# Mutating an antibody Fv against a BolA family protein

The target is a BolA family transcriptional regulator from Pseudomonadota: MMEPSEVERLITDGLQVENISVAGDGQHFEARIVSPEFADKSPLQRQRLVNAVLKEHFDSGRLHALAMQTLTPEEAARQDT

The starting Fv, with each chain numbered sequentially: VH: EVQLQESGPGLVKPSETLSLTCTVSGDSIRNYYLNWIRQPPGRALEWMGYIELDGDTSYSLSLRSRITISRDTSKNQYSLRLSSVTAADTAMYYCALENLFTFSFDYWGQGTTVTVSS VL: DIVLTQSPSSLSASVGDRVTITCRASESDPENPNNFLHWFQQKPGKAPKLLIYLASNLQSGVPSRFSGSGSGTDFTLTISSLQPEDFATYYCQQVYSMPLTFGQGTKLEIK

Structure prediction before any mutation:
């Protein structure tokens, strides 16, 4: 069983992250991830990029599901207005 | 409460362009992927395409040469244009807002029927 | 394109029955091991309504008699005790591969 903070750390260790928040109950997690690495990538490509960072934990069953909003800094700035 | 309403002509002549607008209230379209879906009479749902947060579009392969989806965030609206229509384009047309986290289509318009006929 | 095949295409059932509908995908996405599959209910003349998201999560406001399960290429929607208002057409949808696609639908009729 993983804590939200551990999921956050794994993502930030594997990607350049401007902003991140992770919530969850140990099985199902939601994340909001703001990263410049998402530029020029489709939503599905962004999902794959993050899931590749977490692959070991999906494979072991420690992570069950991760719903994620994947934003560029520009997209995140637009949501704030 | 989030609400969507499709509007546009219900009758379009063959070879002309089908044009629809989705007007959204209750939340900003900036917070969603913006989809168009259609359903021919008695047939299954068909995803047509969407527009992403950065304005990039993706369309179904069968429609790619004839479809344009665009948005106007200042009016909280987005639109569908489908050129060179035939009778096969007769359908109910829906707009739908796609959740950024789950990719689920949480909010749908009521739909508008477009008939392609001379 | 990912083809989603629902089984059965139609069925007749009585109020109180347990109903199971399956959705089989032509392929999964090994680089994205999530269950990006959703279930919708559609009544005649109405827009689809989301029932289940991410294969097994019940949408807010949907009765608990609806449940979903499955992973990879095989998914199931279950109605544990059929009610009169459940007679509708049900669709699965995949959202892990472009273009997004729906199943052909399963029409559930009252017997």
């Amino acid at each position: 069983m993983m804590e939200p903070s551990e999921v956050e750390r794994l993502i930030t260790d594997g990607l350049q992250v401007e902003n991140i928040s992770v919530a969850g109950d140990g099985q199902h997690f939601e994340a909001r991830i703001v990263s410049p690495e998402f530029a020029d990538k489709s939503p599905l490509q962004r999902q794959r990029l993050v899931n590749a960072v977490l692959k070991e934990h999906f494979d072991s069953g420690r992570l069950h599901a991760l719903a994620m909003q994947t934003l560029t800094p520009e997209e995140a700035a637009r949501q704030d207005t | 409460e989030v609400q969507l309403q499709e509007s546009g002509p219900g009758l379009v002549k063959p070879s002309e362009t089908l044009s629809l607008t989705c007007t959204v209230s209750g939340d900003s379209i900036r917070n969603y992927y913006l989809n168009w879906i259609r359903q021919p009479p008695g047939r299954a749902l068909e995803w047509m395409g969407y527009i992403e947060l950065d304005g990039d579009t993706s369309y179904s392969l069968s429609l790619r040469s004839r479809i344009t989806i665009s948005r106007d965030t200042s009016k909280n609206q987005y639109s569908l244009r489908l050129s060179s229509v035939t009778a096969a384009d007769t359908a109910m047309y829906y707009c739908a807002l796609e959740n950024l986290f789950t990719f689920s289509f949480d909010y749908w318009g009521q739909g508008t029927t477009v008939t392609v006929s001379s | 394109d990912i083809v989603l095949t629902q089984s059965p295409s139609s069925l007749s059932a009585s109020v109180g029955d347990r109903v199971t509908i399956t959705c089989r995908a032509s392929e999964s996405d090994p680089e994205n091991p999530n269950n990006f599959l959703h279930w919708f209910q559609q009544k005649p003349g109405k827009a689809p309504k989301l029932l289940i998201y991410l294969a097994s999560n019940l949408q807010s406001g949907v009765p608990s008699r609806f449940s979903g399960s499955g992973s990879g290429t095989d998914f199931t929607l279950t109605i544990s005790s059929l009610q009169p208002e459940d007679f509708a057409t049900y669709y699965c949808q995949q959202v892990y591969s472009m273009p997004l696609t729906f199943g052909q639908g399963t029409k559930l009729e009252i017997k």

All structures and binding effects here are computed, and it would take experiments to confirm them.

Round 1. VH L53F and VL N34D are made together. VH L53, in CDR-H2, rests against target E75 and hydrogen bonds to R78 through its backbone, while VL N34, in CDR-L1, only grazes Q47, A65 and L66. The modelled interface deteriorates sharply, and the starting design remains the working design. The variant cannot be placed reliably on the target. A bulkier ring or a new charge could be responsible, but the pair cannot be separated.

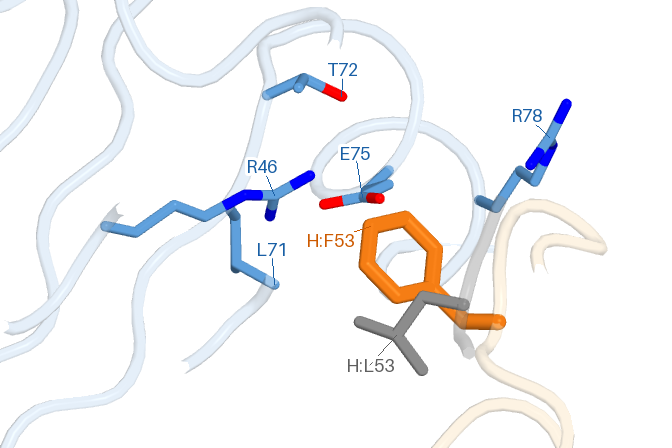
VH L53F laid onto the earlier pose near target R46, L71, E75 and R78, with the old side chain gray, the new one orange and target residues blue. Only one of the repeated predictions is pictured each time, with dashes for its possible hydrogen bonds; only those that persist from model to model count as bonds in the text.

Round 2. VH Y33F removes the hydroxyl from a CDR-H1 ring that lies against target P43, and VL N34L makes the lightly engaged asparagine nonpolar. The pair is strongly disfavored by the calculation and is dropped. Again no dependable binding mode emerges. Both mutations take away hydrogen-bonding groups, though either could account for the loss.

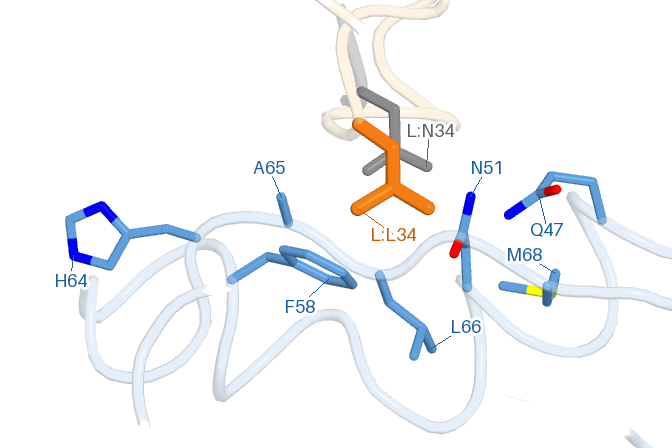
VL N34L with target Q47, N51, A65 and L66.

Round 3. VH D54T neutralizes a CDR-H2 aspartate that sits close to another negative charge, target E75. Predicted binding is greatly reduced, so the aspartate stays. The position of the Fv becomes uncertain, although removing a repulsion would normally help. Target R46 and R78 are also nearby, so the aspartate may suit the wider surroundings, or it may help shape its own loop.

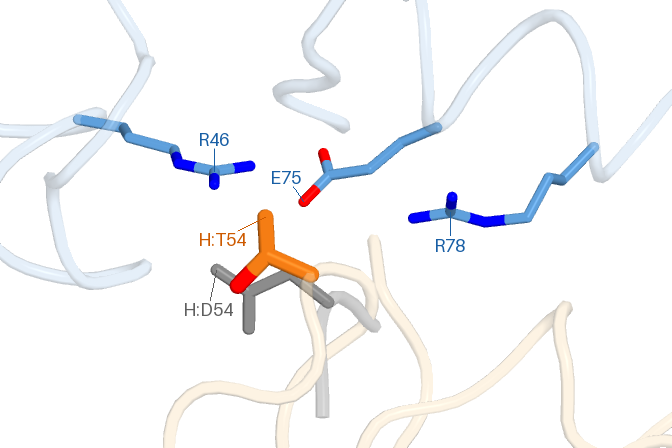
VH D54T with target R46, E75 and R78.

Round 4. VH F101Y adds a hydroxyl to the CDR-H3 ring that lies along target strand residues A67, M68 and Q69. The modelled interface improves, and this becomes the working design. The tyrosine keeps those contacts, reaches E30, hydrogen bonds to Q69 and forms a backbone-to-backbone hydrogen bond with M68. Meanwhile VL F36 gains contact with target L44 as VL M98 loses it. Tyrosine probably suits this site because it preserves the ring's fit while offering a polar group to polar neighbors.

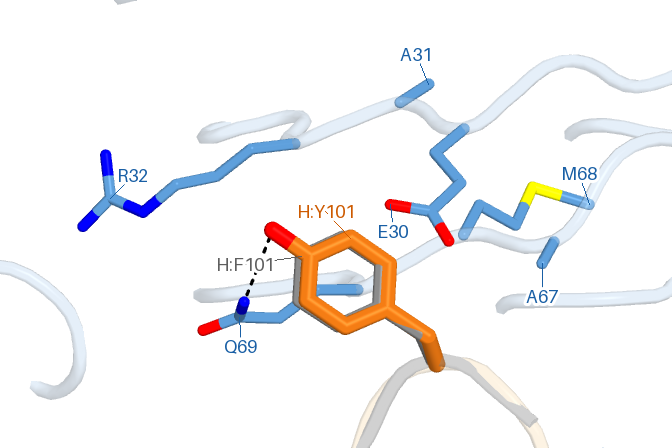
VH F101Y with target E30, A67, M68 and Q69.

Round 5. VH G55N puts a side chain on a CDR-H2 glycine that has no consistent contact with the target. The mutation is computed to be unfavorable and is not kept. The asparagine only brushes target R78, and VH Y101 loses its backbone hydrogen bond to M68. Replacing a flexible glycine may alter the loop enough to shift the Fv.

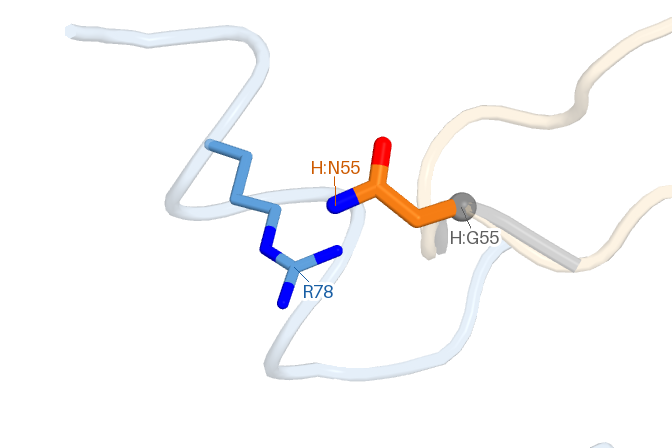
VH G55N beside target R78.

Round 6. VH N31T changes a CDR-H1 residue that makes only glancing contact with target Q79. Predicted binding is much reduced, and the asparagine is retained. No trustworthy complex is obtained, and such a faint original contact does not explain so large an effect.

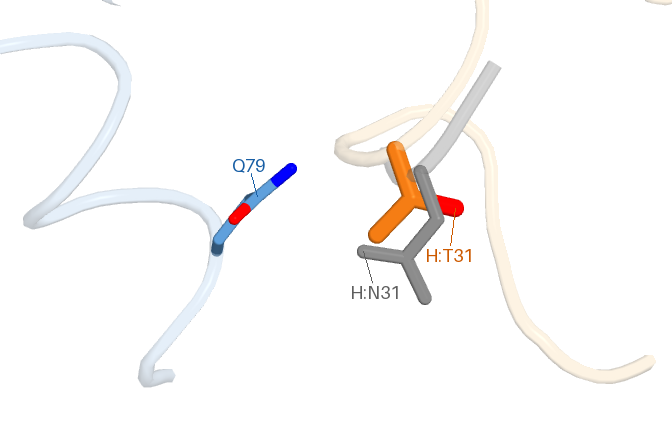
VH N31T beside target Q79.

Round 7. VH Y101W enlarges the ring that hydrogen bonds to target Q69, and VL P33Y replaces a CDR-L1 proline nestled against N51 and F58. Predicted binding is essentially unchanged, so the working design stands. The tryptophan reaches target A31 and R32 but gives up the A67 contact and the hydrogen bonds to M68 and Q69. VL Y33 keeps the proline's partners, while VL N32 loses its hydrogen bond to N51 and VL F36 leaves L44. Added surface may roughly offset the lost interactions.

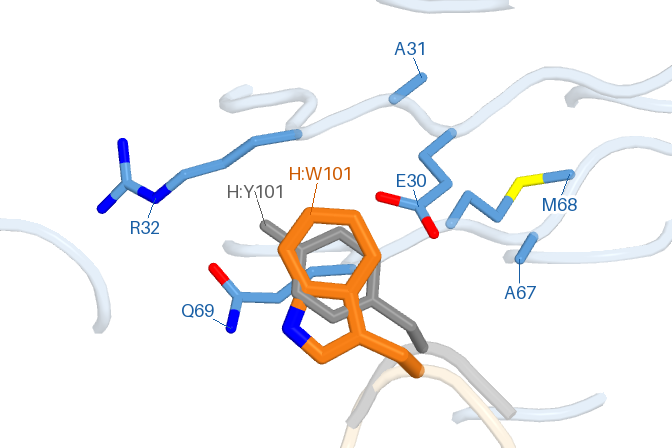
VH Y101W with target E30, A31, R32, M68 and Q69.

Round 8. VH L53V shortens the leucine that rests against target E75. The calculation strongly disfavors it, and leucine stays. The variant has no well-defined position on the target. Valine may be too short or branch too near the backbone. With the phenylalanine of round 1 also part of a large loss, this site may need leucine's particular shape.

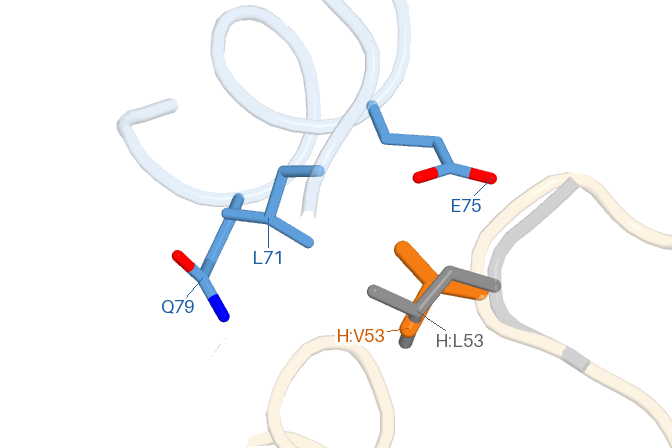
VH L53V with target L71, E75 and Q79.

Round 9. VH L100I swaps a CDR-H3 leucine lying against target Q69 for its isomer. The modelled interface deteriorates markedly, and the mutation is discarded. Isoleucine still meets Q69, so the contacts do not explain the result. Its branch beside the backbone might disturb the loop that presents VH Y101.

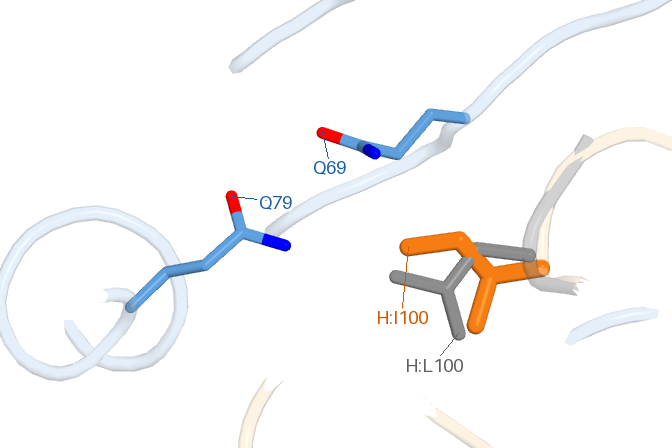
VH L100I with target Q69 and Q79.

Round 10. VH L100Y puts a ring in place of the same leucine by Q69, and VL D29W replaces a CDR-L1 aspartate that forms a salt bridge with target R48. This combination is computed to be highly unfavorable and is set aside. It yields no reliable docking arrangement. Tryptophan cannot supply the salt bridge and tyrosine may crowd its site, but their shares of the loss are unknown.

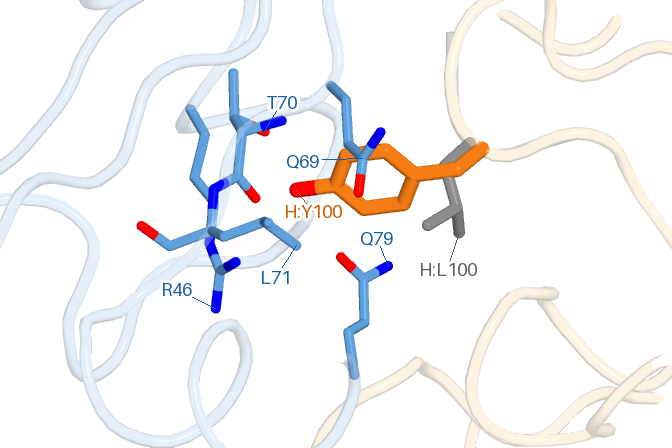
VH L100Y laid onto the earlier pose near target R46, Q69, T70 and L71.

Round 11. VH Y33F, at the ring against target P43, is now paired with VL V95I, at a CDR-L3 valine that just reaches L44. Predicted binding is reduced by a wide margin, and neither is kept. Both new residues make the same contacts as the old ones, leaving the cause unclear. Y33F has now featured in two large losses, which hints that the hydroxyl matters, although it has not been tested alone.

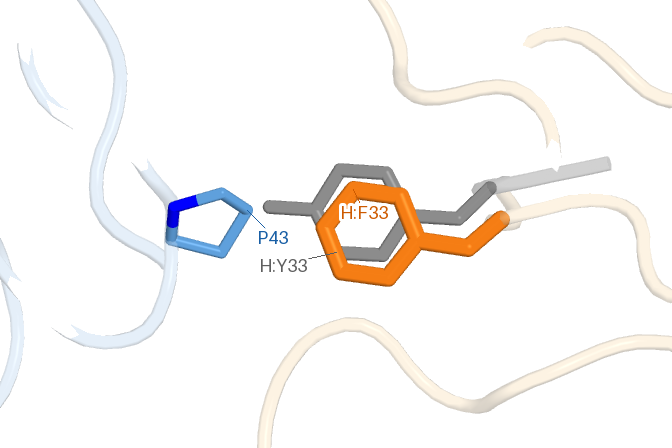
VH Y33F beside target P43.

Round 12. VH Y101F removes the hydroxyl from the residue bonded to target Q69, and VL F36L shrinks a ring that covers L44 and Q47. The modelled interface deteriorates, so both aromatic residues stay as they are. Phenylalanine keeps the backbone bond to M68 but loses the Q69 hydrogen bond and the E30 contact. The leucine only skims L44 and Q47, and a salt bridge from VL E31 to R48 disappears. The result agrees with round 4, though thinner helix packing probably contributes too.

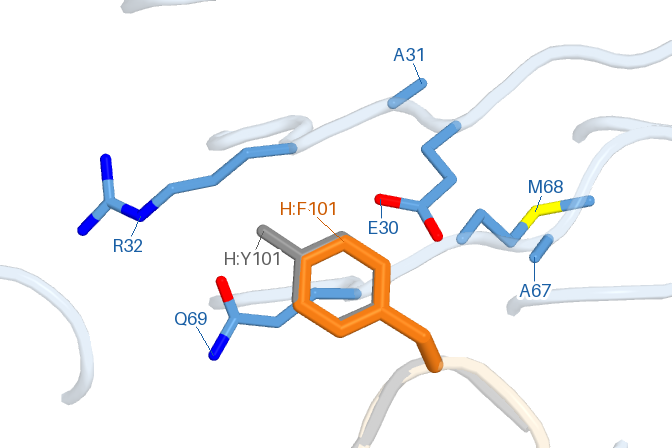
VH Y101F with target E30, A67, M68 and Q69.

Round 13. VH T102W replaces a small CDR-H3 residue in marginal contact with target A67. It is disfavored by the calculation, and threonine remains. The tryptophan does settle against E30 and A67, so extra contact is not enough. Accommodating the ring may strain the loop or shield E30 from water.

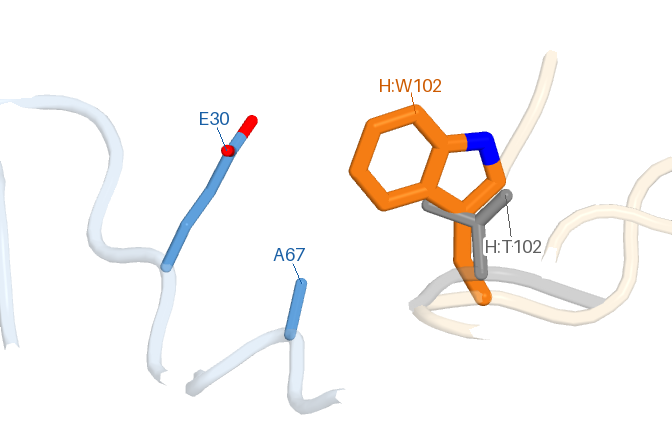
VH T102W with target E30 and A67.

Round 14. VH F103L trims the CDR-H3 ring that spans target P43, L44 and Q47. The modelled interface deteriorates severely, and the ring is retained. Leucine keeps only a faint contact with L44. VL E31 loses its contact and salt bridge with R48 and VL F36 slips off L44, while VL N57 gains a hydrogen bond to H28. These wider changes suggest that the phenylalanine anchors the Fv on this helix.

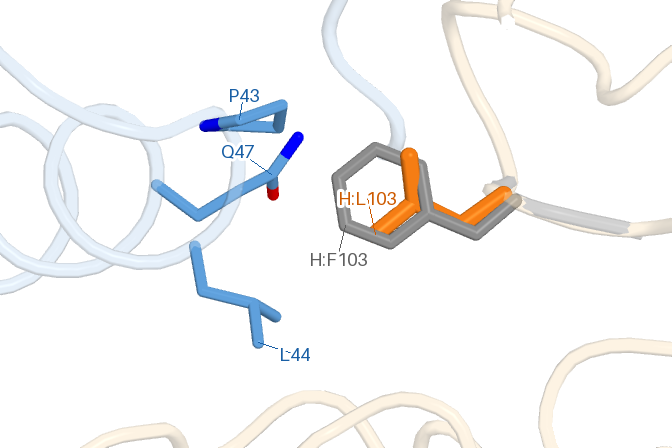
VH F103L with target P43, L44 and Q47.

Round 15. VH R30W replaces a CDR-H1 arginine that lightly contacts target R78, Q79 and T81. It comes with VL Y96N, at a CDR-L3 residue whose backbone hydrogen bonds to R48. Predicted binding is greatly improved, and both mutations enter the working design. The tryptophan lies against R78 and its backbone hydrogen bonds to Q79, while the asparagine preserves the backbone bond to R48. Exchanging a positive charge near R78 for a ring that can stack with arginine is a plausible reason, but neither mutation is tested separately.

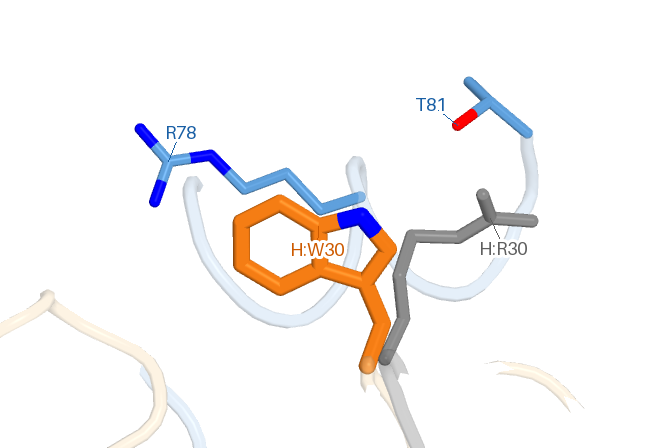
VH R30W with target R78 and T81.

The best design overall carries VH R30W/F101Y and VL Y96N, and its predicted binding is much improved over the start, with a confidently modelled interface: VH: EVQLQESGPGLVKPSETLSLTCTVSGDSIWNYYLNWIRQPPGRALEWMGYIELDGDTSYSLSLRSRITISRDTSKNQYSLRLSSVTAADTAMYYCALENLYTFSFDYWGQGTTVTVSS VL: DIVLTQSPSSLSASVGDRVTITCRASESDPENPNNFLHWFQQKPGKAPKLLIYLASNLQSGVPSRFSGSGSGTDFTLTISSLQPEDFATYYCQQVNSMPLTFGQGTKLEIK

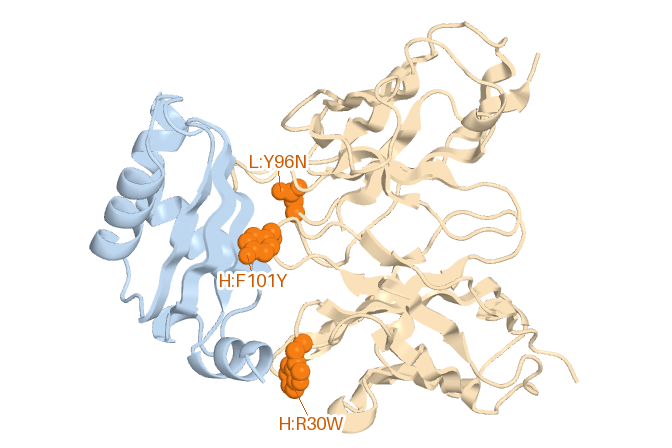
The final complex, with the target pale blue, the Fv pale orange and the side chains that differ from the start as orange spheres.

For this target, the predictions favor aromatic cover on the P43, L44 and Q47 helix, supplied by VH Y33, VH F103 and VL F36. Along the A67 to Q69 strand they favor a ring that can also hydrogen bond, VH Y101, flanked by leucine at VH 100 and a small residue at VH 102. Near target E75, R78 and Q79, the preferred set is VH W30, N31, L53, D54 and G55.

The light chain adds polar partners in the best model. VL D29 forms a salt bridge with target R48, which VL E31 and the backbone of VL N96 also engage. VL N32 hydrogen bonds to N51 and VL N34 to the backbone of L66, while VL P33 rests against N51 and F58.

The calculations argue against shrinking the rings on the helix, adding bulk just to gain contact, or removing VH D54 because of its neighboring like charge. They also disfavor seemingly mild swaps to side chains that branch next to the backbone at VH 31, 53 and 100.